The starting design is a nanobody that lies against an archaeal phosphopantetheine adenylyltransferase, holding it mainly through CDR3 with support from CDR2. All structures and effects described here come from computation, and none has been measured in the laboratory.

Target: MKVAVGGTFSPIHDGHIRLLKTALSKGTHIVIGLTSDKMASDKKGKIENFEKRKNKLKSKLEEIKTNTKWDIVKINSPIGVTLDERFDAIVVTPETIHNAEKINKKRKENGLEELKIIKVDLVLAEDGKPISSTRIRQNEIDKHGNLVKKERRP

Starting nanobody: QVQLVESGGGLVQAGGSLRLSCAASRRTFRSGTMAWFRQAPGKEREFVAKISWNGKIITYGDSVKGRFTISRDNAEYLVYLQMDSLKPEDTAVYYCAAARYYDDDSDSDYYDYWGQGTQVTVSS

Predicted starting complex, target first:
Amino acid sequence: MKVAVGGTFSPIHDGHIRLLKTALSKGTHIVIGLTSDKMASDKKGKIENFEKRKNKLKSKLEEIKTNTKWDIVKINSPIGVTLDERFDAIVVTPETIHNAEKINKKRKENGLEELKIIKVDLVLAEDGKPISSTRIRQNEIDKHGNLVKKERRP
Amino acid sequence: QVQLVESGGGLVQAGGSLRLSCAASRRTFRSGTMAWFRQAPGKEREFVAKISWNGKIITYGDSVKGRFTISRDNAEYLVYLQMDSLKPEDTAVYYCAAARYYDDDSDSDYYDYWGQGTQVTVSS
């Protein structure tokens, strides 16, 4: 079962870990679409370049110690590589399920079978709001969702 | 190591036809997407056409749509570009390229493997 999952992964947080572990448990081969610097430039805050994000993602996958095969590929759009007919499923969150619906519309238009959509719940931060990389880059929370205390100015 | 070898280029008069072929030099290549790009002297490399692994998805560049046809023969690891109604502006070196997956983008940076090219010259 070949499974797609995508993201910017900058920085990697507990929500990403849940997403990746779910994909690894559901497939025999997962393909991780990592956004290009051009695609990622729409994100708020400073985004590490593609090579740094790829190396950190690779290290995190190695820490998970899975027997499931994985590849990282660059993508320039939310569609990415998912029009490849050999994919069976896509793993999404509530925030990205719209992308999966758009992908399946395009796959159907091209005579392909729809991907199975595997939904993963968001991981919540200490304040009850979802963990996101933007909140971490803005120094609101850490990668585990703990609120970051503000440093007092002298 | 995968190598791609183009053939079928040459000189043709405007309005004529040519068929380009691309073969993998090693039969271990089972990747998905095959594509053609071209580069005219002094110009940027231009996307021409791409075809998915099983041939169900085909994309053409705007400048060649309706005149060129890409196809593939997976049993022989061949991809073809049939070029009809050729114009002098089709004069270029044509490159075969391959990628592991079918991408919705036509960016040449997506392709991992490239042939050496075959010259196509269309005289007026």

Numbering is sequential along each chain and follows no antibody scheme. In CDR3, Tyr101 rests on a hydrophobic patch formed by the target's Val31, Val73, Val81 and Phe87. Binder residues Tyr102, Asp104 and Asp105 follow the target loop from Asn76 to Asp84. In CDR2, Trp53 lies against the target's Glu85 and Arg86, while Ile57 meets its Leu83, Asn110 and Leu112.

Round 1 pairs W53R with D109E, and the combination is predicted to be tolerated, without gain. The binder's Arg53 forms a salt bridge with target Glu85 but also approaches the like-charged Arg86. Its Glu109 only grazes target Lys74. The starting design remains the running best.

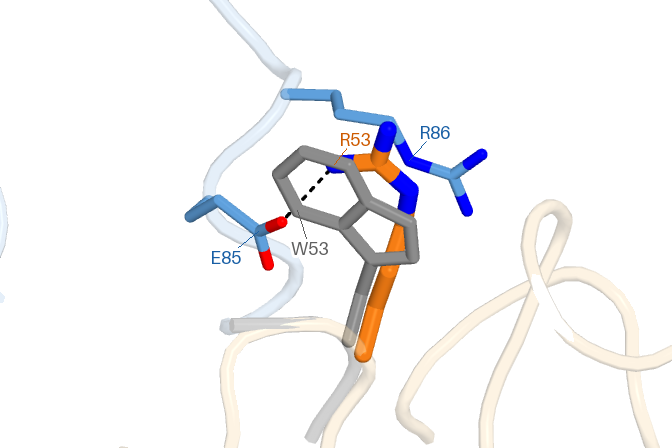
W53R beside target Glu85 and Arg86, with the old side chain gray, the new one orange and target residues blue. Here and below, any dashes link polar atoms that lie close in one sampled model; some don't hold up in repeat predictions, and the text doesn't count them.

Round 2 tries D103Q, and predicted affinity is essentially unchanged. The aspartate only brushes target Gly80 and Val81, and the glutamine does no more at target Lys74. Neither seems to contribute much, and the swap is set aside.

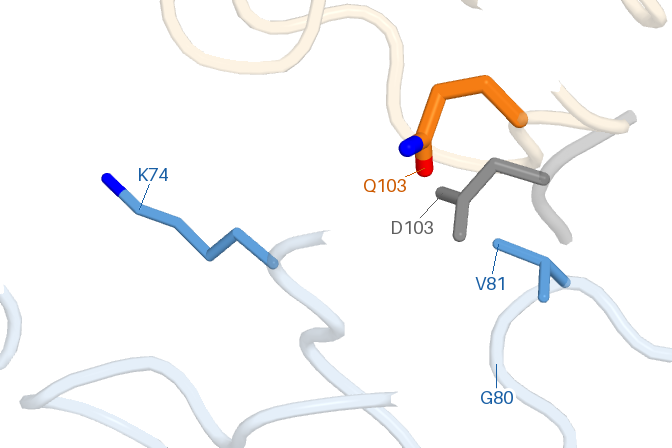
D103Q near target Lys74, Gly80 and Val81.

In round 3, D103Q comes with D104Y, and the predicted effect is positive. The binder's Tyr104 gives up the aspartate's hydrogen bond to target Ser77, keeps the backbone bond to Gly80, and covers Leu83 as well as Ile79. Since D103Q alone is neutral, the tyrosine probably supplies the gain, its ring suiting these aliphatic side chains better than a carboxylate does. Both swaps enter the running best.

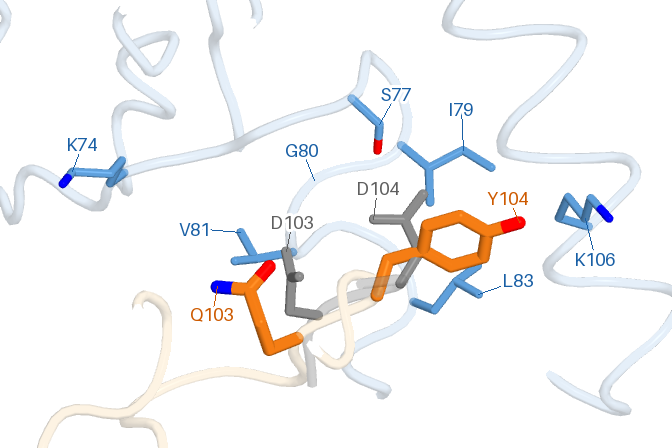
D104Y and D103Q among target Lys74, Ser77, Ile79, Gly80 and Leu83.

With R30S in round 4, predicted affinity falls. This CDR1 position bonds to target Arg86 through its backbone, and serine does so just as arginine does. The contacts do not explain the loss, and the arginine stays.

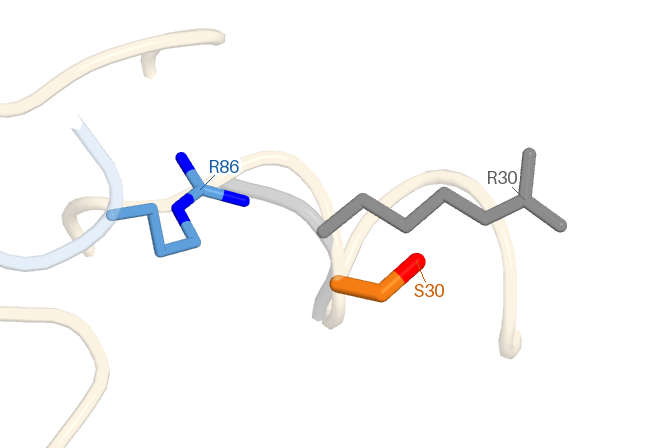
R30S next to target Arg86.

Round 5 brings Y102D, which is predicted to be damaging. The backbone hydrogen bond to target Asp84 survives, but the ring's contact with Leu83 goes, and a carboxylate now sits close to that of Asp84. Lost packing and charge repulsion are both plausible causes. The binder keeps Tyr102.

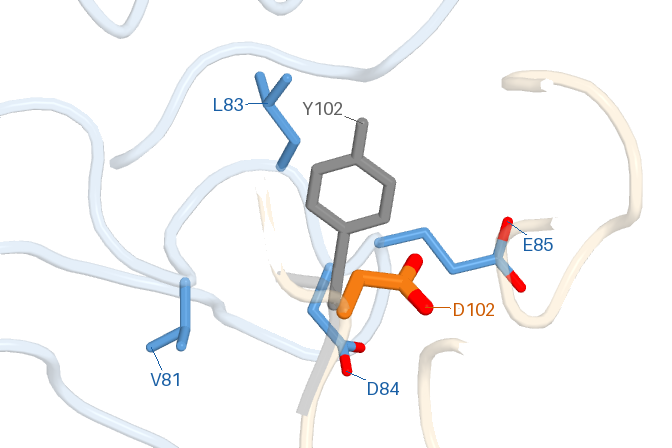
Y102D beside target Val81, Leu83, Asp84 and Glu85.

For Y101L in round 6, the predicted effect is strongly negative. In the running best, the tyrosine lies on target Val31, Val73 and Val81 and hydrogen-bonds to His29 and Asp71. The leucine variant cannot be placed reliably on the target, so it has no contacts to interpret and is dropped. Hydrophobicity alone appears insufficient here.

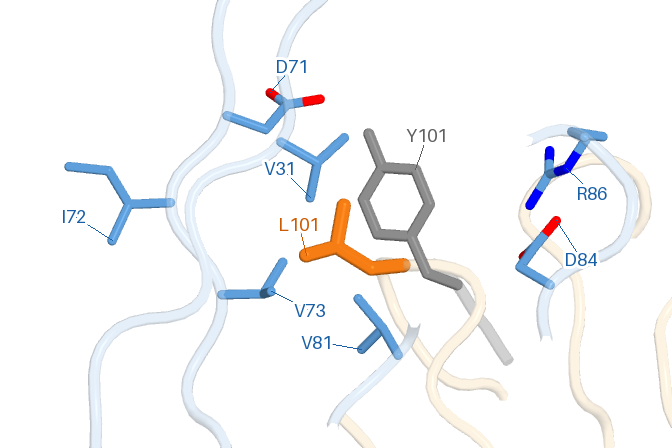
Y101L laid onto the earlier design's pose, near target Val31, Asp71, Val73 and Val81.

Round 7 makes the swap Y110I, and predicted affinity rises sharply. The tyrosine spreads across target Lys74, Ile75 and Asn76, hydrogen-bonding to the asparagine, whereas isoleucine leans only on Lys74. Nearby, the binder's Asp105 moves its hydrogen bonding from target Asn76 to the side chain and backbone of Ser77, and the binder's Asp107 takes up Asn76. The smaller residue may let this stretch of CDR3 settle into a better polar network. Ile110 joins the running best.

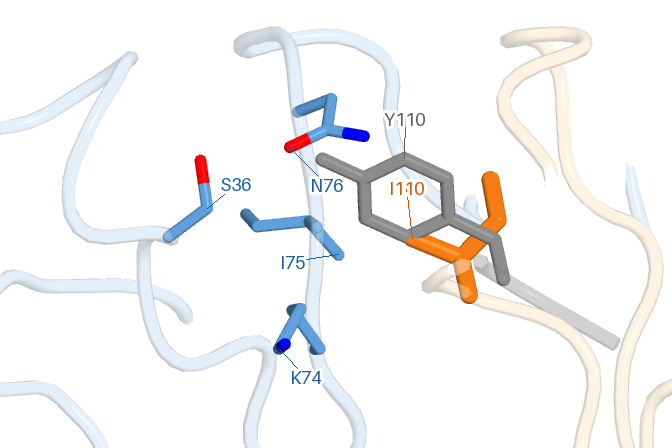
Y110I with target Ser36, Lys74, Ile75 and Asn76.

Round 8 tests W53R by itself, and it is predicted to be advantageous. Where tryptophan simply rests against target Glu85, arginine adds a salt bridge and also contacts Arg86, apparently gaining more than the nearby positive charge costs. Round 1 differs in both its background and its accompanying D109E, so either could account for the lack of benefit there. Arg53 is carried forward.

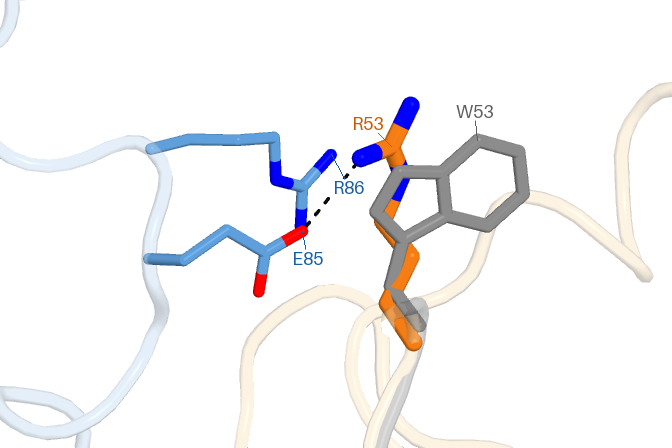
W53R facing target Glu85 and Arg86.

I110H, in round 9, is predicted to be severely damaging. Histidine leaves target Lys74 and hydrogen-bonds to Asn76, while the binder's Arg100 and Tyr101 lose their bonds to target Ile72 and His29, respectively. Both rings tried at this position engage Asn76 and fare much worse than isoleucine, which suggests that a ring there disturbs the rest of CDR3. Isoleucine is retained.

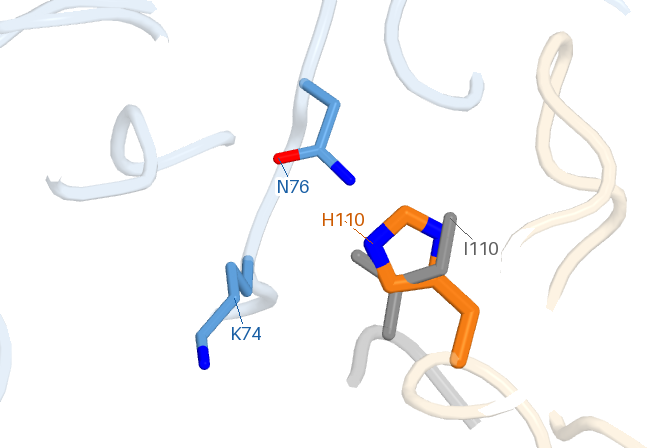
I110H near target Lys74 and Asn76.

Round 10 introduces Y101Q, and predicted affinity falls steeply. Glutamine still touches target Val31 and Val81 and hydrogen-bonds to Lys2, but it loses Val73 and Phe87 along with the bonds to His29 and Asp71. The binder's flanking Arg100 and Tyr102 lose backbone hydrogen bonds too, as though the ring holds the whole segment in place. The swap is discarded.

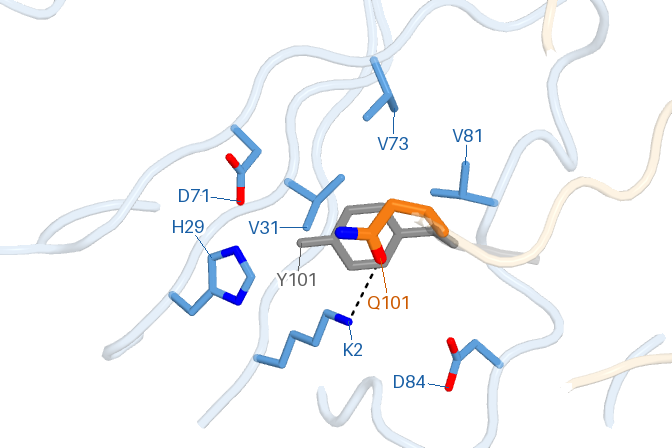
Y101Q among target Lys2, His29, Val31, Asp71, Val73 and Val81.

Y104D restores the original aspartate in round 11, and the predicted effect is negative. By now the tyrosine lies against target Ile79, Leu83 and Lys106, with its backbone bonded to Gly80. Aspartate merely skims Gly80 and Leu83, and the binder's Asp105 lets go of target Ser77. This supports the reading of round 3, and the tyrosine stays.

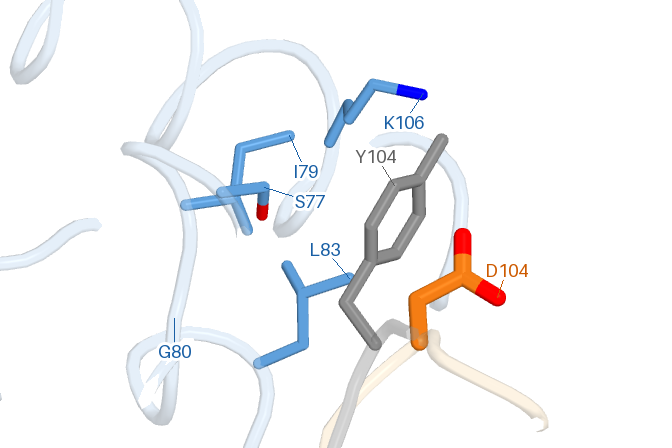
Y104D with target Ser77, Ile79, Gly80, Leu83 and Lys106.

Round 12 combines Y104S with D107Y, a pair predicted to be very damaging. Serine loses the tyrosine's packing and its backbone bond to target Gly80. The binder's new Tyr107 trades a hydrogen bond to target Asn76 for contact with Lys38 and Asn76. The loss fits a need for bulk at position 104, but it cannot be divided between the swaps, and neither is kept.

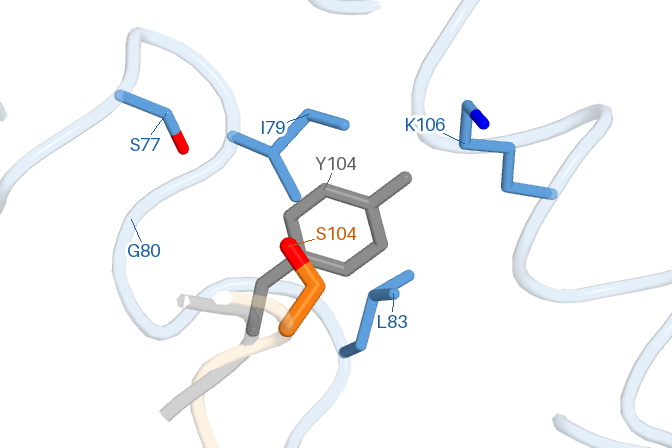
Y104S near target Ser77, Ile79, Gly80, Leu83 and Lys106.

When Y102F and D105I arrive together in round 13, predicted affinity falls a long way. Phenylalanine reproduces the tyrosine's contacts with target Leu83 and Asp84. Isoleucine stays against target Asn76 but loses the bonds to Ser77, and the binder's Tyr104 slips off target Ile79 and Gly80. The visible disruption centres on the isoleucine, although neither swap is tested alone. The running best is unchanged.

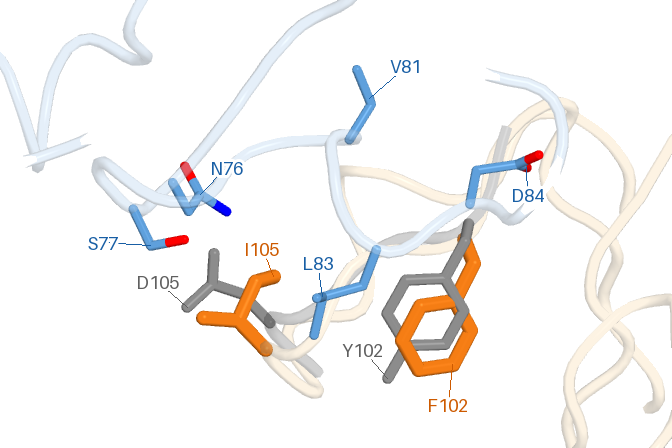
Y102F and D105I alongside target Asn76, Ser77, Val81, Leu83 and Asp84.

Round 14 makes the reversions R53W and Y104D, and their predicted effect is strongly negative. Tryptophan still touches target Glu85 and Arg86 but cannot form the salt bridge. Aspartate keeps target Leu83 while losing Ile79, Lys106 and the bond to Gly80. The penalty exceeds that of Y104D alone, consistent with a separate contribution from the binder's Arg53. Both reversions are dropped.

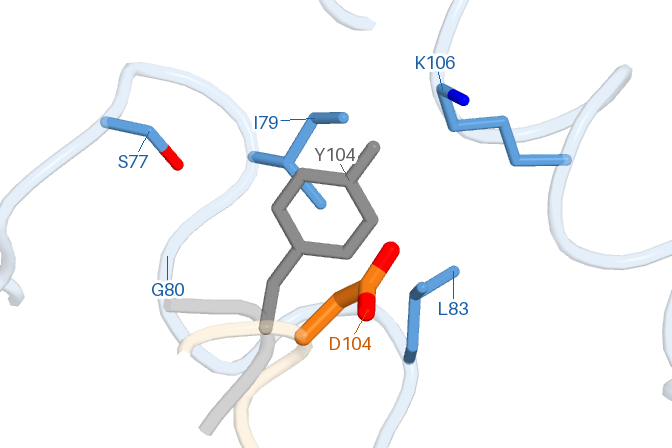
Y104D beside target Ser77, Ile79, Gly80, Leu83 and Lys106.

In round 15, Y101H is predicted to be highly damaging. Histidine retains target Val31, Val81 and Phe87 and hydrogen-bonds to Lys2, but no longer engages Val73, His29 or Asp71. The salt bridge between the binder's Asp109 and target Lys74 also disappears. Like leucine and glutamine, histidine is probably too short to cover the patch and reach its polar rim, and tyrosine remains.

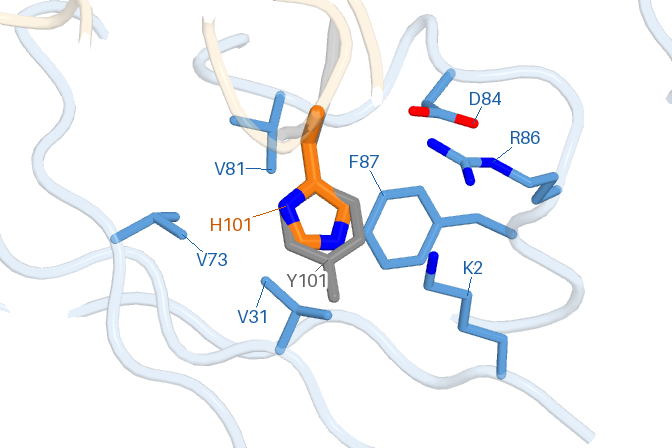
Y101H among target Lys2, Val31, Val73, Val81 and Phe87.

Round 16 places G32D in CDR1, and predicted affinity falls. Glycine is only just in touch with target Asp84 and Arg86, and aspartate finds no lasting partner. The contacts offer little explanation, though the loop may depend on glycine's small size or backbone freedom. The swap is not adopted.

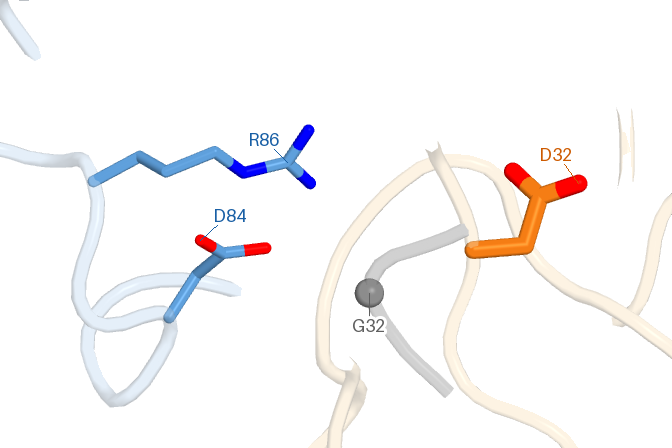
G32D near target Asp84 and Arg86.

The best design overall is the one from round 8. It carries W53R, D103Q, D104Y and Y110I, its interface is modelled with confidence, and it is predicted to bind far better than the starting nanobody.

Final nanobody: QVQLVESGGGLVQAGGSLRLSCAASRRTFRSGTMAWFRQAPGKEREFVAKISRNGKIITYGDSVKGRFTISRDNAEYLVYLQMDSLKPEDTAVYYCAAARYYQYDSDSDIYDYWGQGTQVTVSS

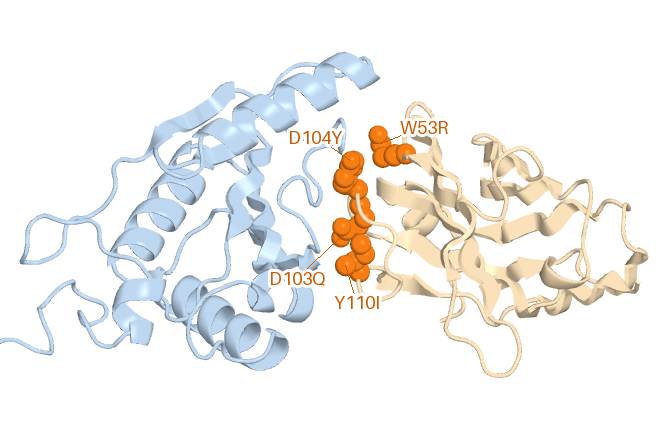
The final complex, with the target pale blue, the binder pale orange and the side chains that differ from the start as orange spheres.

Against this target, the predictions favor a binder whose CDR3 lays aromatic rings on the hydrophobic surfaces and surrounds them with hydrogen bonds. Binder position 101 calls for tyrosine, which spans the target's valine patch and reaches His29 and Asp71. Position 104 prefers a large ring over target Ile79 and Leu83, and position 102 does better with tyrosine than with an acid beside target Asp84.

Around that core, the predictions favor a compact aliphatic residue at binder position 110, against target Lys74, and arginine at position 53, paired with target Glu85. The binder's aspartates at 105, 107 and 109 suit the target's Ser77, Asn76 and Lys74, though they are only ever changed in combination with other swaps. The changes to avoid in the binder are shorter side chains at 101, small polar ones at 104, rings at 110 and negative charge at 102. In CDR1, Arg30 and Gly32 are best left alone, since replacing either lowers predicted affinity despite their sparse contact with the target.